How does a small protein hold a surface that is partly greasy and partly charged? This site on a TfoX N-terminal domain-containing protein from Eubacteriales combines methionines and aromatic rings, which favor burial, with a lysine-rich loop that favors water. The binder is a helical minibinder of 72 residues.

Target sequence: MAQKELALYVAEQLAPLGEIRYIPMMGGWLFYYREKLIGGIYGDGFAVKDTSVSRRFMPECREEVWTDTPAALLPCTILEDSGKLCQMVREMYSELPEPKAKKTRKRRRTTNGI

Starting binder: GNIEQTPETKKIPLMAMDYSPEDNELIEKTYEAMLKKLGKKMSQKKIAKIFLKLLKEMSREEMEELLKELEQ

Computed backbone of the complex, before any changes:
């Protein structure tokens, strides 16, 4: 229940951006802005992708290493400031990779028809 | 549902971070269905290990087929 309440709060803080989706994932939550992953809730806090932008907005977090968090995330220390949070996410967008598509089934070629 | 946090279940979000929201919705649904179908027969640790292998190897279409089988 605490993670769901945190997810609703994170969604509220991000709402001014628009185009936010969040989905449950393995007991936590993933957050997307314009179809790109921006971060998630893993353990007891919200974290965002570790980028040059997020490091600039949260310079005090650059040296934290969390063995139990997914790689390439920074704990989000500015969640309480919706305006700053939204600006960070807006600026991060160009640094975020396009989502990788899960493999699609490839059509097999037959040798008999040639 | 009530997913136990184990080293194996923590690895699945690491793999999922690169996928689209739609693929991740399928992944989450399939894992939950697998827990529901198999959770009385094997530990969540074992189920997570199996699912990690399937996630790495299966296409989207194969996972959709698996989900349908699990929901029967």
């Amino acid at each position: 229940m605490a993670q769901k309440e945190l997810a609703l709060y994170v969604a509220e803080q991000l709402a001014p951006l628009g185009e936010i989706r969040y989905i449950p994932m393995m007991g936590g939550w993933l957050f997307y802005y314009r179809e790109k992953l921006i971060g998630g809730i893993y353990g007891d806090g919200f974290a965002v992708k570790d980028t040059s932008v997020s490091r600039r907005f949260m310079p005090e977090c650059r040296e934290e290493v969390w063995t139990d968090t997914p790689a390439a995330l920074l704990p989000c220390t500015i969640l309480e400031d919706s305006g700053k949070l939204c600006q960070m996410v807006r600026e991060m967008y160009s640094e975020l990779p396009e989502p990788k598509a899960k493999k699609t089934r490839k059509r097999r070629r037959t040798t008999n028809g040639i | 549902g009530n997913i136990e946090q184990t080293p194996e279940t923590k690895k699945i979000p690491l793999m999922a971070m690169d996928y689209s929201p739609e693929d991740n919705e399928l992944i989450e649904k399939t894992y939950e269905a697998m827990l529901k179908k198999l959770g009385k027969k094997m530990s969540q640790k074992k189920i997570a290990k199996i699912f990690l292998k399937l996630l790495k190897e299966m296409s989207r279409e194969e996972m959709e087929e698996l989900l349908k089988e699990l929901e029967q």

All structures and binding effects described here are computed, not measured. Each variant applies substitutions to the running best binder, and target residues are labelled as such.

## Variant 1

Q: Would S20E, E22V and M58E hurt the binder's grip?

A: Yes, they are predicted to weaken it, so the starting design stays. Glu22 forms a salt bridge with target Arg21, which valine cannot do. In the binder's loops, Ser20 only grazes the target and Met58 hydrogen-bonds through its backbone to target Lys102. The variant cannot be placed reliably, leaving the cause uncertain.

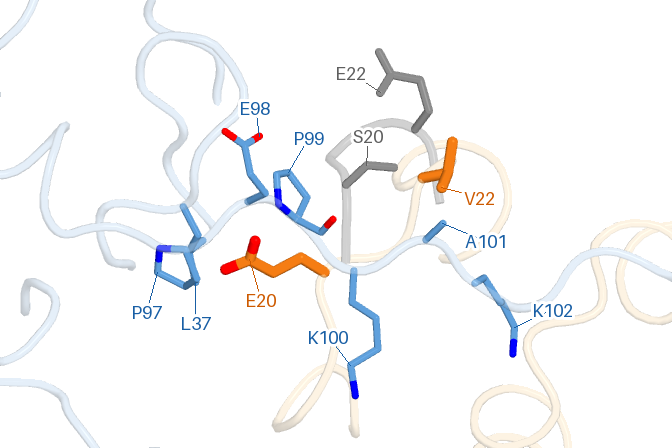
S20E and E22V overlaid on the earlier pose near target Leu37 and Lys100, with old side chains gray, new ones orange and target residues blue. Each close-up shows one of several predicted models, with close polar atoms joined by dashes; some don't hold up in repeat predictions, and the text doesn't count them.

## Variant 2

Q: How do P21L and E28Q change affinity?

A: They raise predicted affinity, and both carry forward. In helix 2, Leu21 keeps proline's contacts with target Arg21 and Tyr32 and also reaches target Ile23, plausibly burying more nonpolar surface. Gln28 preserves glutamate's hydrogen bond to the backbone of target Met26. Neither substitution is tested alone.

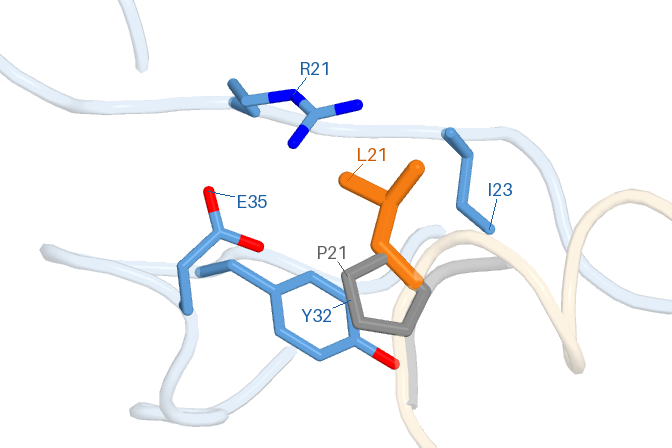
P21L beside target Arg21, Ile23 and Tyr32.

## Variant 3

Q: How would you characterise the impact of L14G and Y19S on the bound state?

A: The modelled complex is greatly destabilised, and both are dropped. Leu14 lightly touches target Trp66, while Tyr19 rests against target Lys102. No dependable pose emerges, but glycine may loosen helix 1, and serine offers little packing surface.

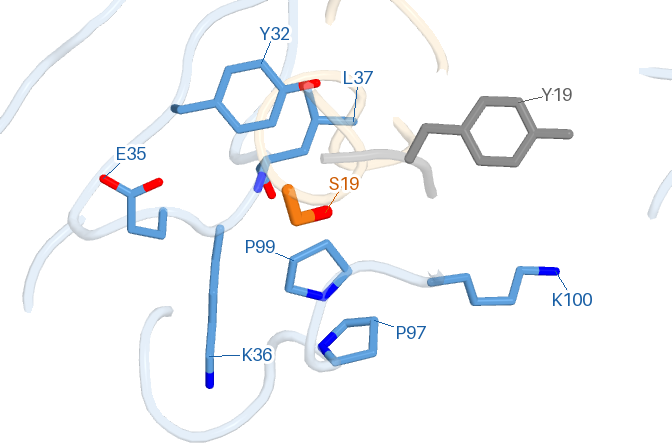
Y19S overlaid on the earlier pose near target Tyr32, Pro99 and Lys100.

## Variant 4

Q: Does the Q5L, L21D and R60W variant bind more tightly than the running best?

A: No, it is predicted to bind far less tightly and is discarded. Its placement is uncertain. Leucine cannot make Gln5's hydrogen bond to target Gly27, and aspartate would put charge against nonpolar target Ile23. Arg60 meets target Lys103 through its backbone, so tryptophan's effect is harder to infer.

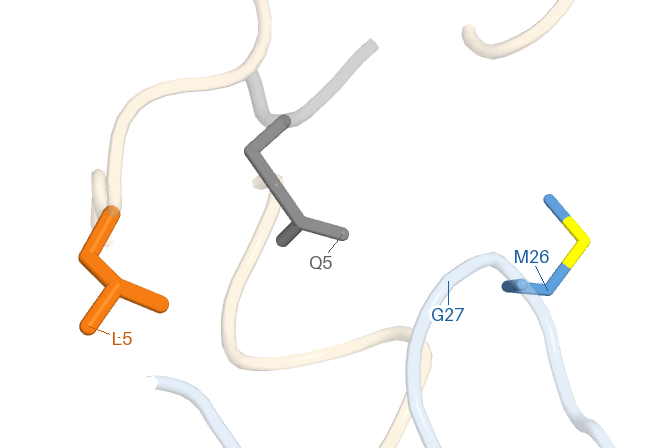
Q5L overlaid on the earlier pose near target Met26 and Gly27.

## Variant 5

Q: Would K10E, D18E and D23E hurt the binder's grip?

A: No, predicted binding improves greatly, making this the running best. Glu10 brushes target Gly27, whereas lysine has no steady partner. Glu18 keeps a backbone hydrogen bond to target Lys100 but loses the salt bridge. Glu23 trades a hydrogen bond to target Lys102 for contact with target Ala101. These contacts hardly explain the gain, though a more negative binder may suit this lysine-rich site.

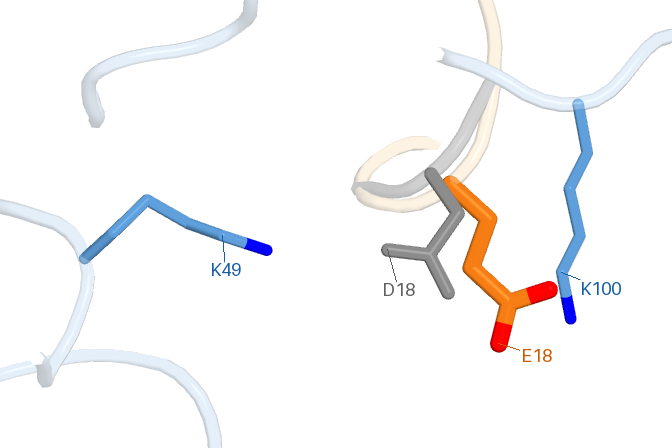
D18E near target Lys49 and Lys100.

## Variant 6

Q: How does K56R change affinity?

A: Computed affinity stays about the same, so lysine remains. Both positive side chains merely skim target Lys103 from helix 3.

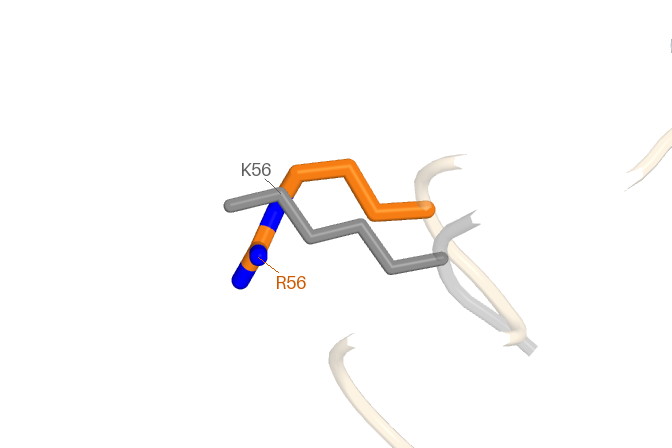
K56R, with no target residue close enough to draw.

## Variant 7

Q: What is the impact of P13Y on the bound state?

A: The modelled complex is greatly stabilised, and Tyr13 carries forward. Proline in helix 1 touches target Met25 and Met26. Tyrosine lies against target Met25, Leu30, Ile41 and Tyr42, and hydrogen-bonds to the backbones of target Trp29 and Ile41. Neighboring Ile12 gives up its contacts with target Met25, Gly28 and Leu30. The ring probably fills a hydrophobic pocket that proline is too small to occupy.

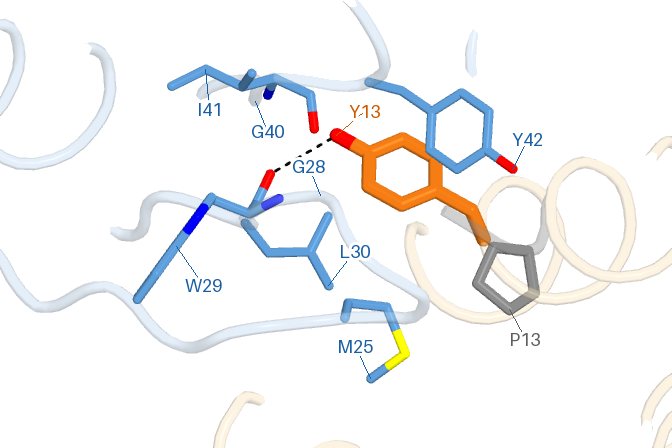
P13Y among target Met25, Trp29, Leu30, Ile41 and Tyr42.

## Variant 8

Q: Does the Q28W variant bind more tightly than the running best?

A: No, it is predicted to bind about as tightly, so Gln28 stays. Tryptophan replaces the hydrogen bond to target Met26 with packing against that residue, apparently an even trade.

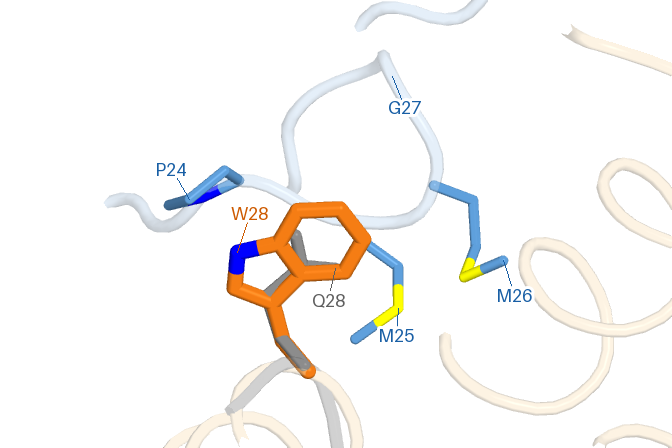
Q28W beside target Pro24, Met25 and Met26.

## Variant 9

Q: Would I27V loosen the binder's hold?

A: No, binding is expected to hold steady, and Ile27 remains. Valine still reaches target Met25 from helix 2, suggesting that isoleucine's extra carbon adds little.

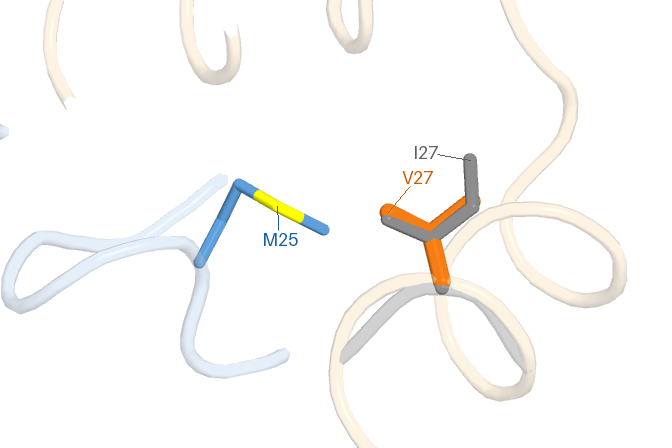
I27V beside target Met25.

## Variant 10

Q: What do I12A and Y19L do to affinity?

A: Predicted affinity hardly moves, and neither is kept. Ala12 still touches target Met26. Leu19 loses target Ala101 but retains contact with target Lys102 and the backbone hydrogen bond to target Tyr32, so a ring seems optional here.

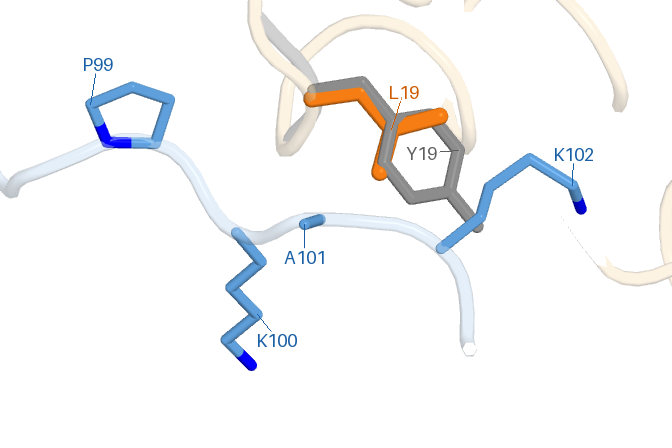
Y19L near target Pro99, Lys100, Ala101 and Lys102.

## Variant 11

Q: How would you describe the effect of Y13F and L21I on the bound state?

A: Its computed stability is essentially unaltered, and the running best stands. Phe13 loses both of tyrosine's hydrogen bonds but keeps its packing and adds target Gly28, Trp29 and Trp66. Ile21 meets the same partners as leucine. This suggests that the ring at position 13 matters more than the hydroxyl.

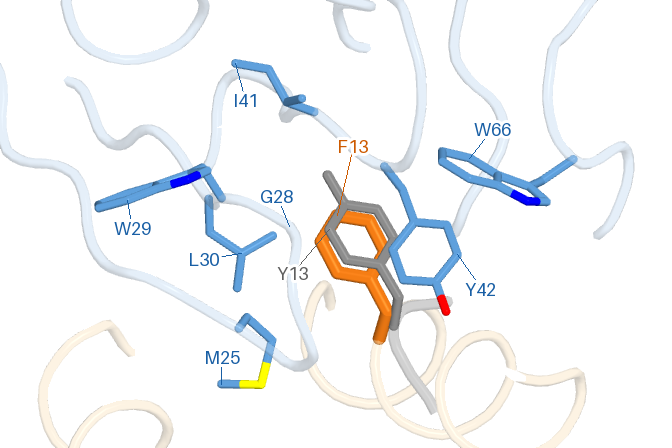
Y13F among target Met25, Leu30, Tyr42 and Trp66.

## Variant 12

Q: Do L14M and L21I make binding tighter?

A: No, modelled binding is about as tight, and both leucines stay. Met14 still rests on target Trp66, and Ile21 on target Arg21, Ile23 and Tyr32. Both positions seem to accept similar hydrophobic side chains.

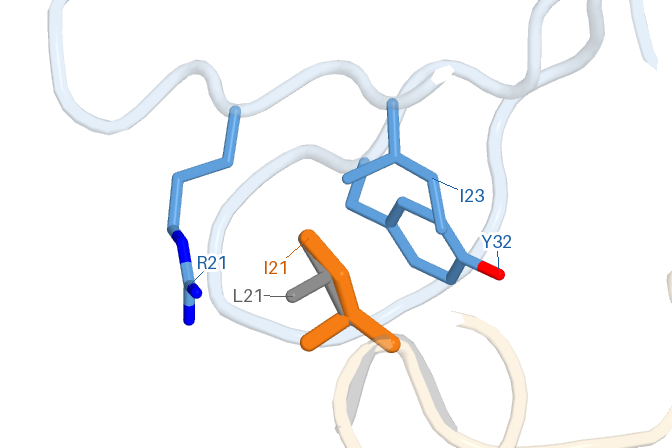
L21I beside target Arg21, Ile23 and Tyr32.

## Variant 13

Q: Would T9W, A16Y and E18Q hurt the binder's grip?

A: Yes, predicted binding weakens sharply, and none is kept. Trp9 loses threonine's hydrogen bond to target Tyr42, and Gln18 loses the salt bridge that Glu18 now makes with target Lys100. Tyr16 extends beyond target Met25 to target Met26 and Leu30, while Gln5 loses hydrogen bonds. Two bulky additions to helix 1 may crowd the interface.

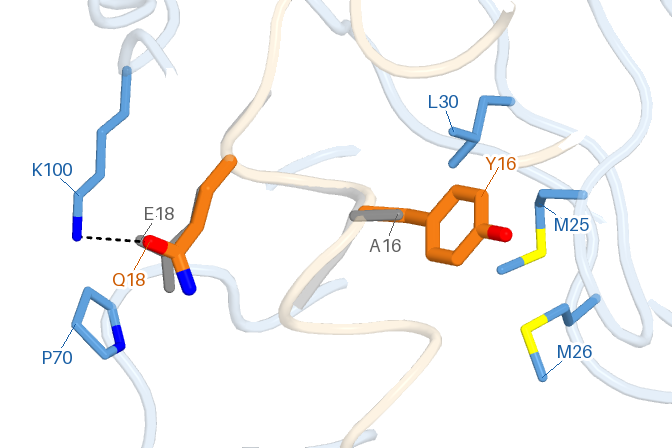
A16Y and E18Q with target Met25, Leu30, Pro70 and Lys100.

## Variant 14

Q: How do E18Q, K56Y and M58L change affinity?

A: They leave predicted affinity roughly unchanged and are set aside. Gln18 gives up the salt bridge but touches target Pro70, and Tyr56 finds no steady partner. Positions 18 and 58 keep their backbone hydrogen bonds to target Lys100 and Lys102, respectively. Tolerance of E18Q here points toward T9W or A16Y as the previous variant's problem.

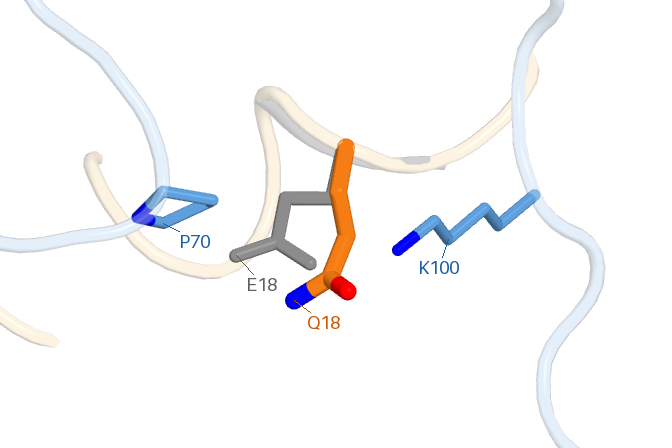
E18Q near target Pro70 and Lys100.

## Variant 15

Q: What impact do Q28M and E61Y have on the bound state?

A: Its modelled stability is much the same, and neither carries forward. Met28 contacts target Met25 and Met26 without glutamine's hydrogen bond. In helix 4, Tyr61 loses glutamate's contacts with target Thr104 and Arg105, suggesting that these contribute little.

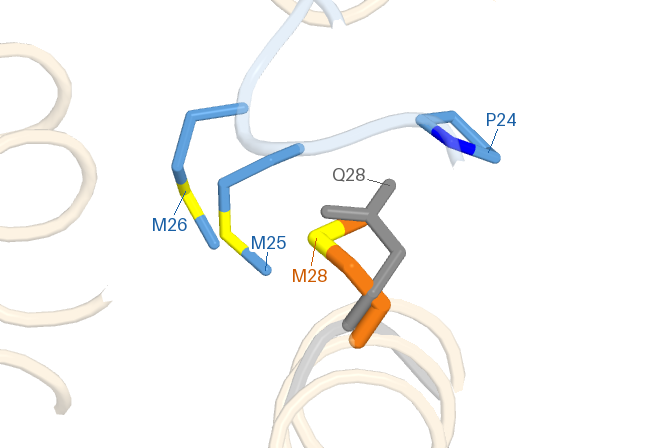
Q28M beside target Pro24, Met25 and Met26.

## Variant 16

Q: Does the I12V and E25D variant bind more tightly than the running best?

A: No, the prediction is about equal, so the running best stays. Val12 retains contact with target Met26, while the shorter Asp25 almost loses target Ile23, apparently at little cost.

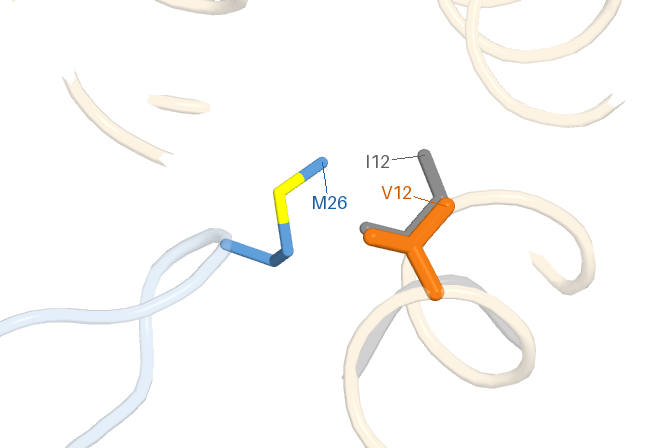
I12V beside target Met26.

## Variant 17

Q: Would L14D, A16E and E22S loosen the binder's hold?

A: Yes, computed binding is far weaker, and all are dropped. Asp14 loses target Trp66, Glu16 puts charge against target Met25, and Ser22 loses the salt bridge to target Arg21, although Glu25 picks one up. Stripping water from acids near greasy residues is a plausible cost, but no substitution is isolated.

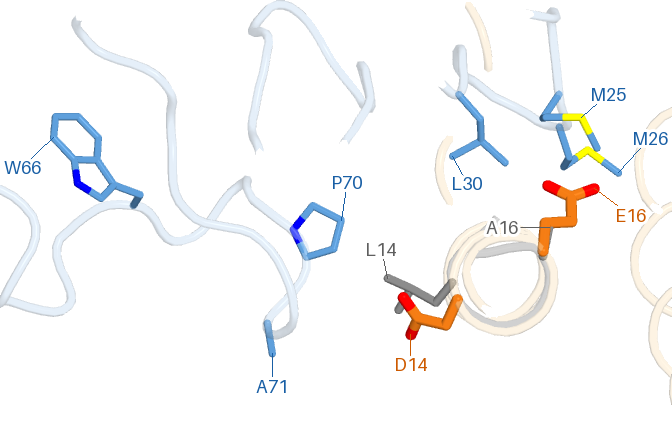
A16E and L14D near target Met25, Leu30 and Trp66.

## Variant 18

Q: How does L21Y change affinity?

A: It is expected to change little, and Leu21 stays. Tyrosine keeps leucine's partners and adds target Tyr22, while Asn24 loses target Leu30. The position appears to have room for a ring without rewarding one.

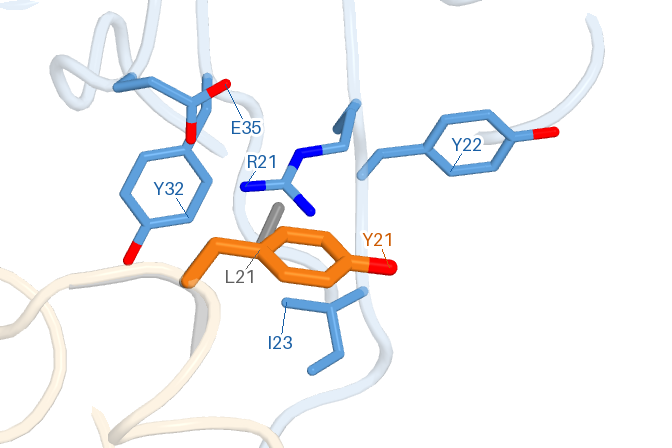
L21Y beside target Arg21, Tyr22, Ile23 and Tyr32.

## What the target wants

The best predicted binder is variant 7, far ahead of the start, carrying K10E, P13Y, D18E, P21L, D23E and E28Q.

Final binder: GNIEQTPETEKIYLMAMEYSLEENELIQKTYEAMLKKLGKKMSQKKIAKIFLKLLKEMSREEMEELLKELEQ

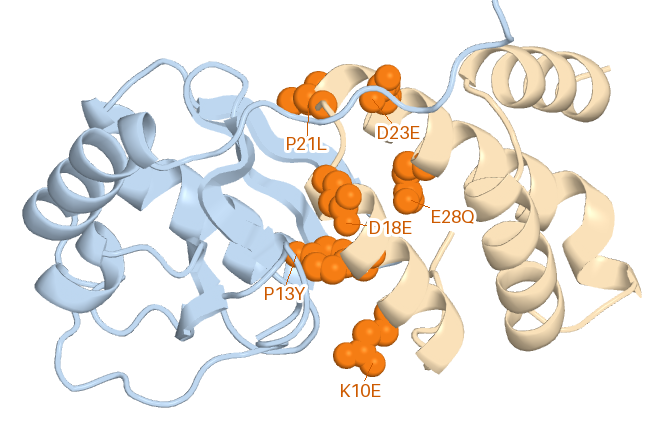
The final complex, with the target pale blue, the binder pale orange and side chains that differ from the start as orange spheres.

The predictions most clearly favor an aromatic ring at binder position 13, seated among target Met25, Leu30, Ile41 and Tyr42. They also favor hydrophobic side chains at position 14, against target Trp66, and position 21, against target Ile23 and Tyr32. Grouped substitutions suggest keeping Thr9 and Ala16 small and position 19 large enough to pack.

Around this core, the predictions favor glutamates at positions 10, 18 and 23 as a set, though glutamine is tolerated at 18, and probably Glu22 facing target Arg21. The target's lysine-rich loop is held largely through backbone hydrogen bonds. Binder positions 12, 25, 27, 28, 56 and 61 appear forgiving. The changes to avoid, each seen only in combination, are acids at 14, 16 or 21, bulky rings at 9 and 16, and very small residues at 14 and 19.